# A nanobody interface with an Arthrobacter SRPBCC domain-containing protein

The target was an SRPBCC domain-containing protein from Arthrobacter: MGNISETLYRTLIACPSERVWAELTATGVPRPWMWDSTLSGPLSEGSTYTMAYDGEDLISGTVLAVEQPVRLALTFNPQWNGTVATESPGVLEYTLEHAGEGCELTVRITGLYGASAISVDHDTPGIYAGLKAMLESFPVA

The starting nanobody, numbered sequentially rather than by an antibody scheme: QLQLVESGGGLVQAGGSMRLSCAASRNIARDVVGWHRQAPGKQRELVAKILRDITNYADSVKGRFTISRDNTKNTVYLQMNSLKVEDTAVYYCAAVDARVVETYWGQGTQVTVSS

Computed backbone of the complex, before any changes:
């Protein structure tokens, strides 16, 4: 299976979009929902970023668009093993929309091929289910 | 699999202080950790939670209770000051592990505040 299309994941998070944005863009701290990776870089249009674990880049890229708190678009270059590191990068896009008292997060990943596309399609639901669980945990009654 | 063990509960007079500990079987610096309590006949309620350095408290305990963590000991604390009889409850530690989307609960420790 080598067809490139897109991975699309949409979820409702019972949390304001500003808080969801803050977690998606948290730099300098490990992010448990994203493989314990640390996001580095200024996250401004045209800048480079990395997502690293234990000093090794898992993902790198360039910031394409920053429309806080509604849209973040990044090039997406997998690096977590030798096979994915030789494959072409794609684009990761987060879109956040108000939904009642919460936020609808849309995660769209396009342009990947081969092992990268398969891995991302398999892993994406669990990654963002983890983000949702973290942001919604222990609500105040 | 994460195991959480609460300790530090017991009997204390109103106005007194007590510190609860939640010891974890692994590093929990990246988990959301919460202290909850359940008084007889009442629903379990969140008392305090911590995510990294961000803390939140129930209104009933603000200014009196402080949640903190010591990542070198895999332990989260609840410092309880100015205790009131209505703080009497079983106190539970809980953690959410976002990597596997699981919530883990401790067995609880009894706090009894006498007047």
């Amino acid at each position: 299976m080598g067809n490139i299309s897109e991975t699309l994941y949409r979820t409702l998070i019972a949390c304001p979009s500003e808080r969801v944005w803050a977690e998606l863009t948290a730099t300098g701290v490990p992010r448990p929902w994203m493989w314990d990776s640390t996001l580095s870089g200024p996250l401004s249009e045209g800048s480079t970023y990395t997502m690293a674990y234990d000093g090794e880049d898992l993902i790198s890229g360039t910031v394409l668009a920053v429309e806080q708190p509604v849209r973040l678009a990044l090039t997406f270059n997998p690096q977590w093993n030798g096979t994915v590191a030789t494959e072409s990068p794609g684009v990761l896009e987060y879109t956040l929309e108000h939904a009642g008292e919460g936020c609808e997060l849309t995660v769209r990943i396009t342009g990947l091929y081969g092992a990268s596309a398969i891995s991302v399609d398999h892993d994406t639901p669990g990654i963002y289910a983890g983000l949702k669980a973290m942001l919604e945990s222990f609500p105040v009654a | 699999q994460l195991q959480l063990v609460e300790s530090g509960g017991g009997l204390v007079q109103a106005g007194g202080s007590m510190r609860l500990s939640c010891a974890a079987s692994r590093n929990i610096a990246r988990d959301v950790v919460g202290w909850h309590r359940q008084a007889p006949g009442k629903q379990r309620e969140l008392v305090a939670k911590i995510l990294r350095d961000i803390t939140n408290y129930a209104d009933s305990v603000k200014g009196r209770f402080t949640i903190s963590r010591d990542n070198t000991k895999n332990t989260v604390y609840l410092q309880m000051n100015s205790l009131k009889v209505e703080d009497t409850a079983v106190y539970y530690c809980a953690a959410v592990d976002a990597r596997v989307v699981e919530t883990y609960w401790g067995q609880g420790t009894q706090v009894t505040v006498s007047s």

All structures and binding effects were predicted from computer-generated interfaces, not measured.

## The surface around target Ser137 and Phe138

The interaction between the target and the K49V/V96N mutant was predicted to suffer. In the starting binder, Lys49 of CDR2 hydrogen-bonded to the backbone of target Ser137 and Phe138, while Val96 of CDR3 lay against target Ala133, Ser137 and Phe138. The mutant could not be placed reliably. Losing a hydrogen-bond donor or making a nonpolar contact polar could each have been responsible.

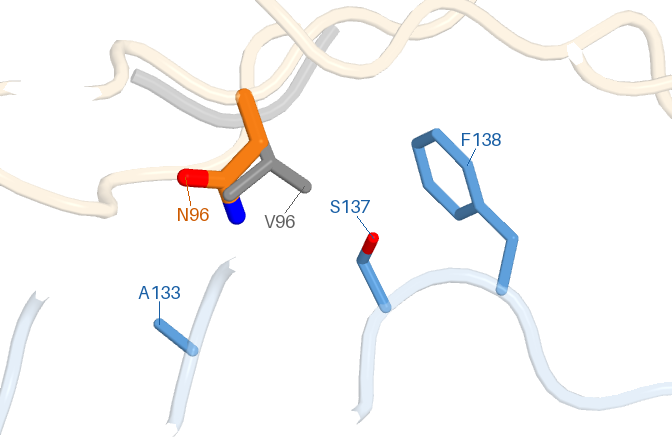
V96N overlaid on the starting pose, with the old side chain gray, the new one orange, and target Ala133, Ser137 and Phe138 blue. Throughout, dashed lines are the polar contacts of just the one model drawn; only those that persist from model to model count as bonds in the text.

With R52E and V96L together, predicted binding improved, and this mutant became the parent sequence for further edits. In CDR2, Arg52 had formed a salt bridge with target Glu23, touched Val29 and hydrogen-bonded to the Pro30 backbone. Glu52 made no lasting contact, but Arg30 of CDR1 left target Asp36 and took over those interactions. Binder Leu96 lacked valine's contact with target Phe138.

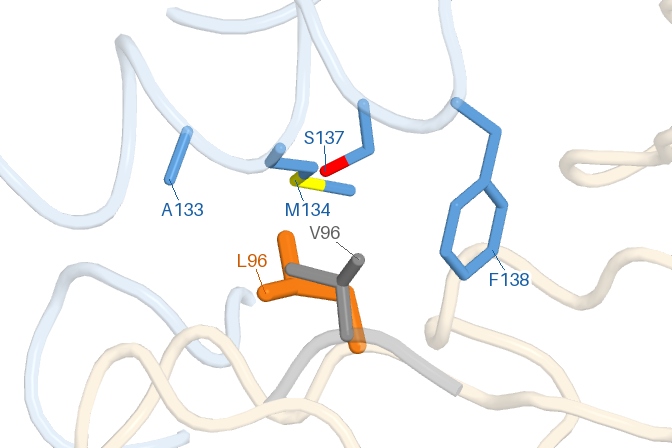
V96L beside target Ala133, Met134, Ser137 and Phe138.

With R30T and L96F, the binder was predicted to bind far less tightly, and no dependable pose emerged. Threonine at 30 left neither binder position 30 nor 52 with an arginine for target Glu23. Phenylalanine at 96 may also have been too bulky against target Ala133 and Ser137.

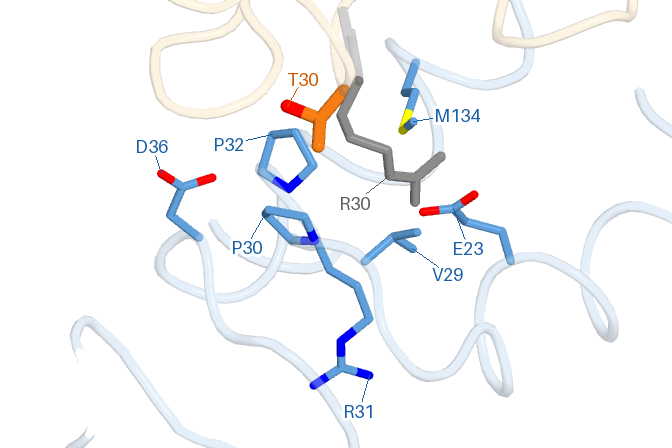
R30T overlaid on the parent pose, near target Glu23, Val29, Pro30 and Pro32.

The modelled interaction between the target and the K49M/R99F mutant suffered greatly. Methionine could not donate binder Lys49's hydrogen bonds, and phenylalanine could not replace the salt bridge from Arg99, in CDR3, to target Asp36. Either loss might explain why no convincing complex was found.

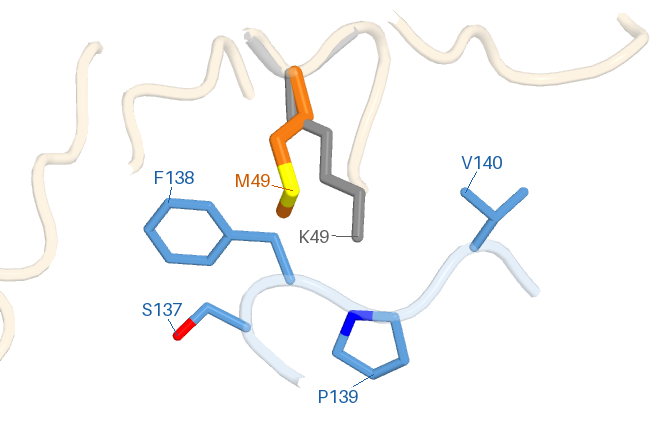
K49M overlaid on the parent pose, near target Ser137, Phe138, Pro139 and Val140.

As for L96V, predicted binding improved, and the edit was kept. The restored valine held on to target Ala133 and Ser137 and regained Phe138, suggesting that its compact, branched shape fitted better than leucine. The parent sequence now differed from the start only by R52E, so that edit apparently accounted for the earlier gain.

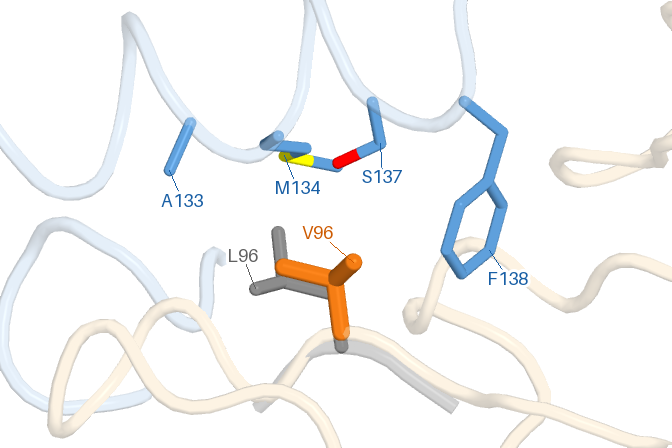
L96V beside target Ala133, Met134, Ser137 and Phe138.

With Y57R, the binder was expected to hold the target far less tightly. Tyr57 of CDR2 had only grazed target Val140, and the mutant had no trustworthy pose. So small a contact did not explain so large a loss.

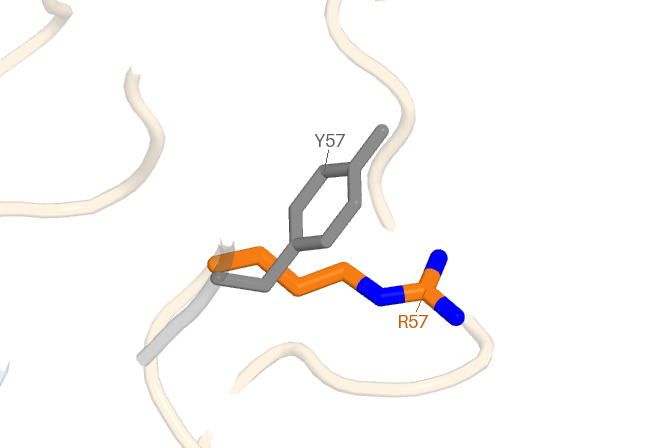
Y57R overlaid on the parent pose, with no target residue close enough to draw.

The computed interaction between the target and the G34V/I54W mutant suffered badly. Gly34 of CDR1 had brushed target Phe138, whereas Val34 made no steady contact. In CDR2, Ile54 had rested on target Arg19, but Trp54 met Phe138 instead, as did binder Leu51. Framework His36 and Leu46 lost target Phe138, and Leu46 also lost Val140. The added bulk may have shifted the target's aromatic ring away from the framework.

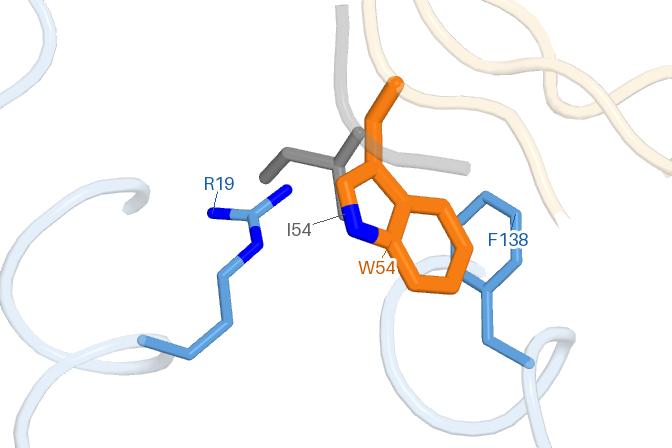
I54W with target Arg19 and Phe138.

## The loops facing target Glu23 and Asp36

In the case of R30E, predicted binding suffered greatly, and the binder's placement became uncertain. Binder Arg30 had paired with target Glu23, hydrogen-bonded to the Pro30 backbone and lain along Val29, Pro30 and Pro32. Glutamate could not donate that hydrogen bond and would probably be repelled by target Glu23.

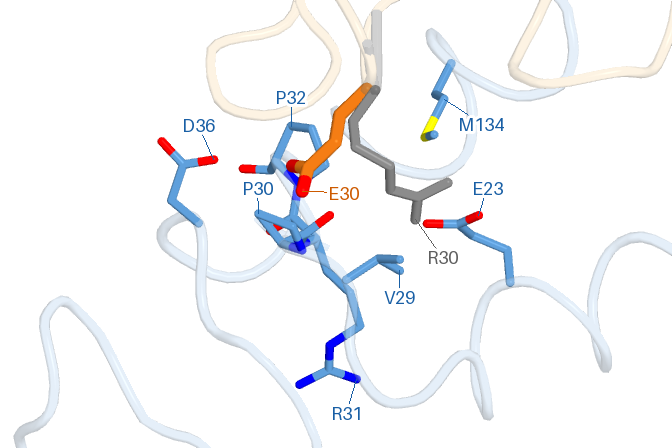
R30E overlaid on the parent pose, near target Glu23, Val29, Pro30 and Pro32.

With E52D and R99S, the binder was predicted to bind much more weakly and could not be positioned with confidence. Binder Glu52 had hardly reached target Val29, while Arg99 lay against target Pro32 and paired with Asp36. Replacing that long, charged side chain with serine seemed the likelier cause, although the edits were not separated.

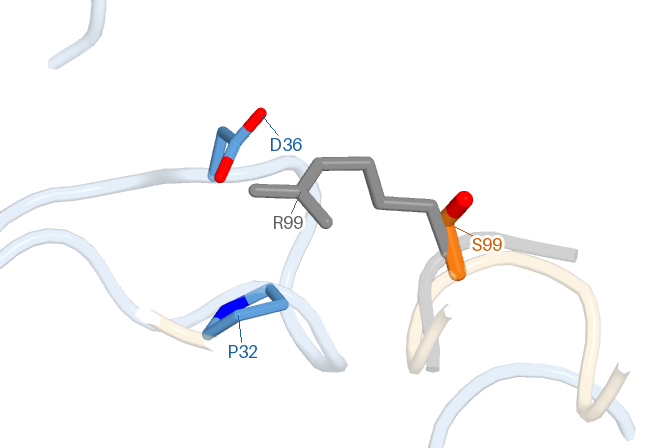
R99S overlaid on the parent pose, near target Pro32 and Asp36.

The interaction between the target and the N56L/R99L mutant was predicted to suffer severely, again without a reliable pose. Asn56 of CDR2 had made only glancing contact with target Val140. Leucine at binder position 99 offered a nonpolar surface for target Pro32 but no charge for Asp36, hinting that packing alone was insufficient.

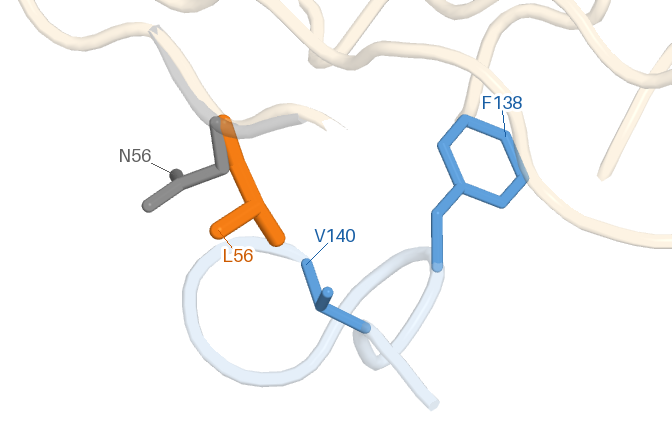
N56L overlaid on the parent pose, near target Phe138 and Val140.

For R30N, computed binding fell sharply, and no clear binding pose remained. Asparagine can donate hydrogen bonds, but it is short and neutral, and probably could not span target Glu23 and the Pro30 backbone as arginine had. Charge repulsion was therefore not needed for a large loss at this position.

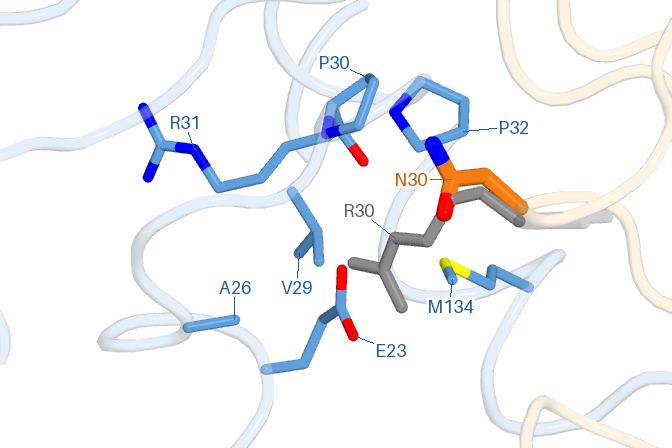
R30N overlaid on the parent pose, near target Glu23, Val29, Pro30 and Pro32.

With A94W and R99S, the binder was expected to bind far less tightly, and its pose was unresolved. Ala94 of CDR3 had sat against target Phe138, where tryptophan may not have fitted. Serine also removed the salt bridge to target Asp36, so the cost of the tryptophan itself remained unknown.

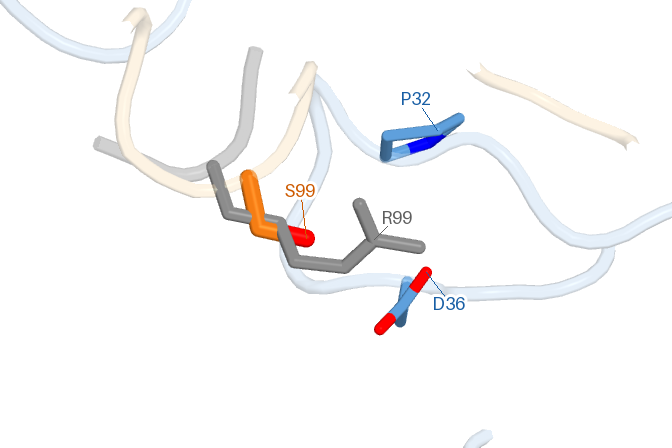
R99S superimposed on the parent pose, beside target Pro32 and Asp36.

## CDR3 along the target helix at Ala129

The interaction between the target and the V101I mutant was predicted to benefit, and the edit entered the parent sequence. Val101 of CDR3 had touched target Ala129, and isoleucine reached Gly130 as well, although binder Val96 lost target Ala133. Alanine and glycine leave a helix surface open, so the extra carbon plausibly covered it better.

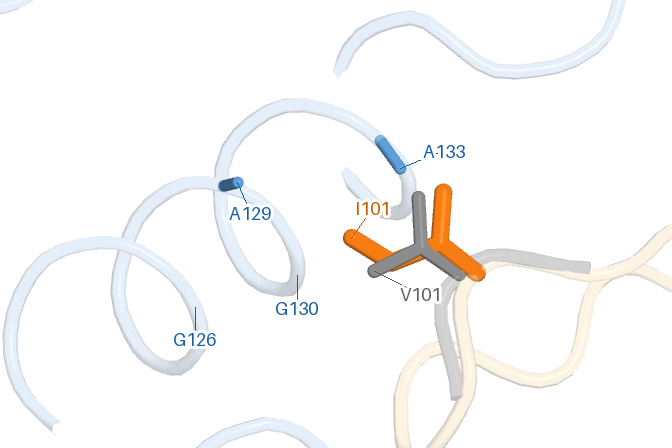
V101I beside target Gly126, Ala129, Gly130 and Ala133.

## CDR1 and CDR2 around target Glu23 and Met134

Turning to R30T with E52R, predicted binding improved, and both edits were carried forward. Binder Arg52 took back the salt bridge to target Glu23, the Val29 contact and the hydrogen bond to the Pro30 backbone, while binder Thr30 rested on target Pro30 and Pro32. Binder Leu51, Ala98 and Ile101 gained target Leu135, Met134 and Ala133, respectively, though Ala98 lost target Trp33 and Gly130.

R30T had earlier fared badly alongside L96F, with glutamate at 52. The contrast suggested that this site needed one arginine, which either loop could supply.

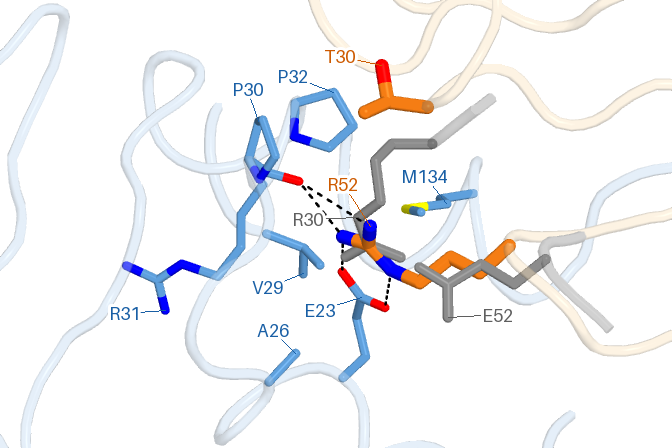
R30T and E52R beside target Glu23, Val29, Pro30 and Pro32.

With V32I, the binder was predicted to bind far less tightly. Val32 of CDR1 had nestled against target Met134, Ser137 and Phe138. Isoleucine lost Met134, and binder Leu51 lost target Leu135. The same added carbon that helped at position 101 may have pushed the surfaces apart in this snugger site.

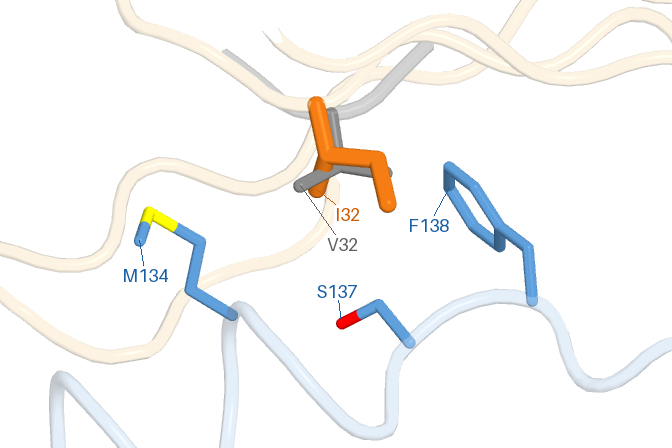
V32I beside target Met134, Ser137 and Phe138.

The modelled interaction between the target and the R52Y mutant suffered greatly. Tyrosine kept the interactions with target Val29 and Pro30 and added Met134, but offered Glu23 a hydrogen bond in place of a salt bridge. Binder Leu51 and Ile54 also lost target Leu135 and Arg19, respectively. The ring's packing apparently could not replace arginine's charge and flexibility.

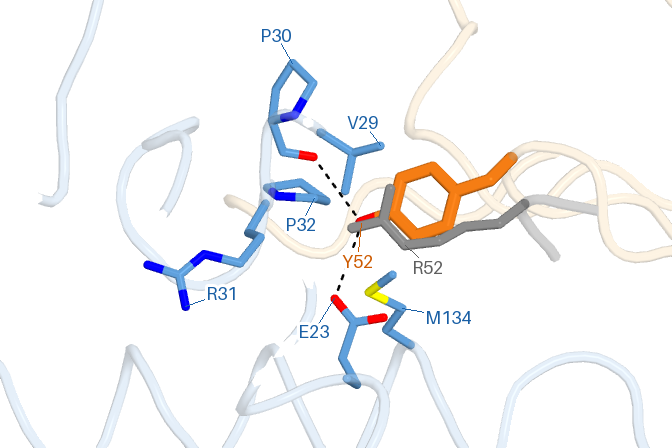
R52Y beside target Glu23, Val29, Pro30 and Met134.

As for L51V with R99T, predicted binding dropped steeply. In CDR2, the shorter Val51 kept target Met134 but lost Leu135. Binder Thr99 hydrogen-bonded to the target's Pro32 backbone but gave up the salt bridge to Asp36. Elsewhere, binder Arg52 gained target Met134, and binder Ile101 lost target Ala133. Either shortened side chain could have caused the decline.

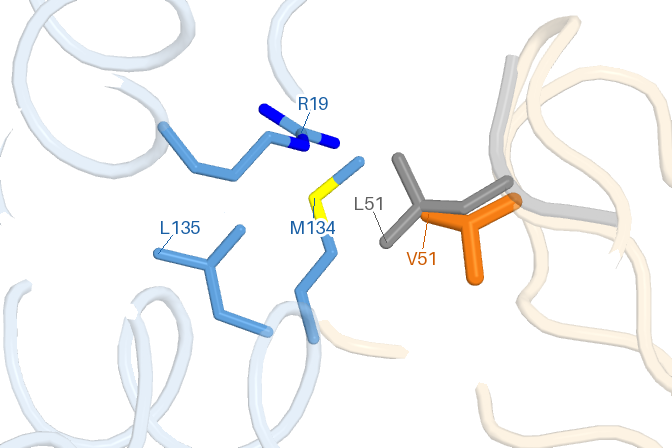
L51V beside target Arg19, Met134 and Leu135.

## The interface as a whole

The best design was the parent sequence reached with R30T/E52R. It differed from the start only by R30T and V101I, and was predicted to bind far better.

Its sequence: QLQLVESGGGLVQAGGSMRLSCAASRNIATDVVGWHRQAPGKQRELVAKILRDITNYADSVKGRFTISRDNTKNTVYLQMNSLKVEDTAVYYCAAVDARVIETYWGQGTQVTVSS

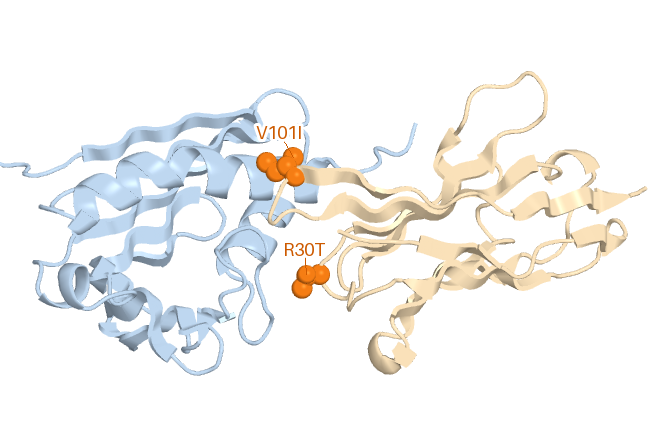
The final complex, with the target pale blue, the binder pale orange and the side chains changed by R30T and V101I as orange spheres.

The predictions favored a single arginine serving target Glu23 and the Pro30 backbone, best placed at binder position 52 with threonine at 30. They also favored keeping binder Arg99 for target Asp36 and binder Lys49 for the backbone of target Ser137 and Phe138, although both were only ever changed alongside other edits.

The nonpolar contacts favored closely matched sizes: valine at binder positions 32 and 96, and isoleucine at 101. The best design also kept Leu51 against target Met134 and Leu135, and its His36, Leu46 and Ala94 around target Phe138.

The predictions argued against leaving target Glu23 or Asp36 without a positive partner, enlarging binder Val32 or Val96, or putting arginine at position 57. Less certainly, because the evidence came from paired edits, they also disfavored added bulk at binder positions 34, 54 and 94.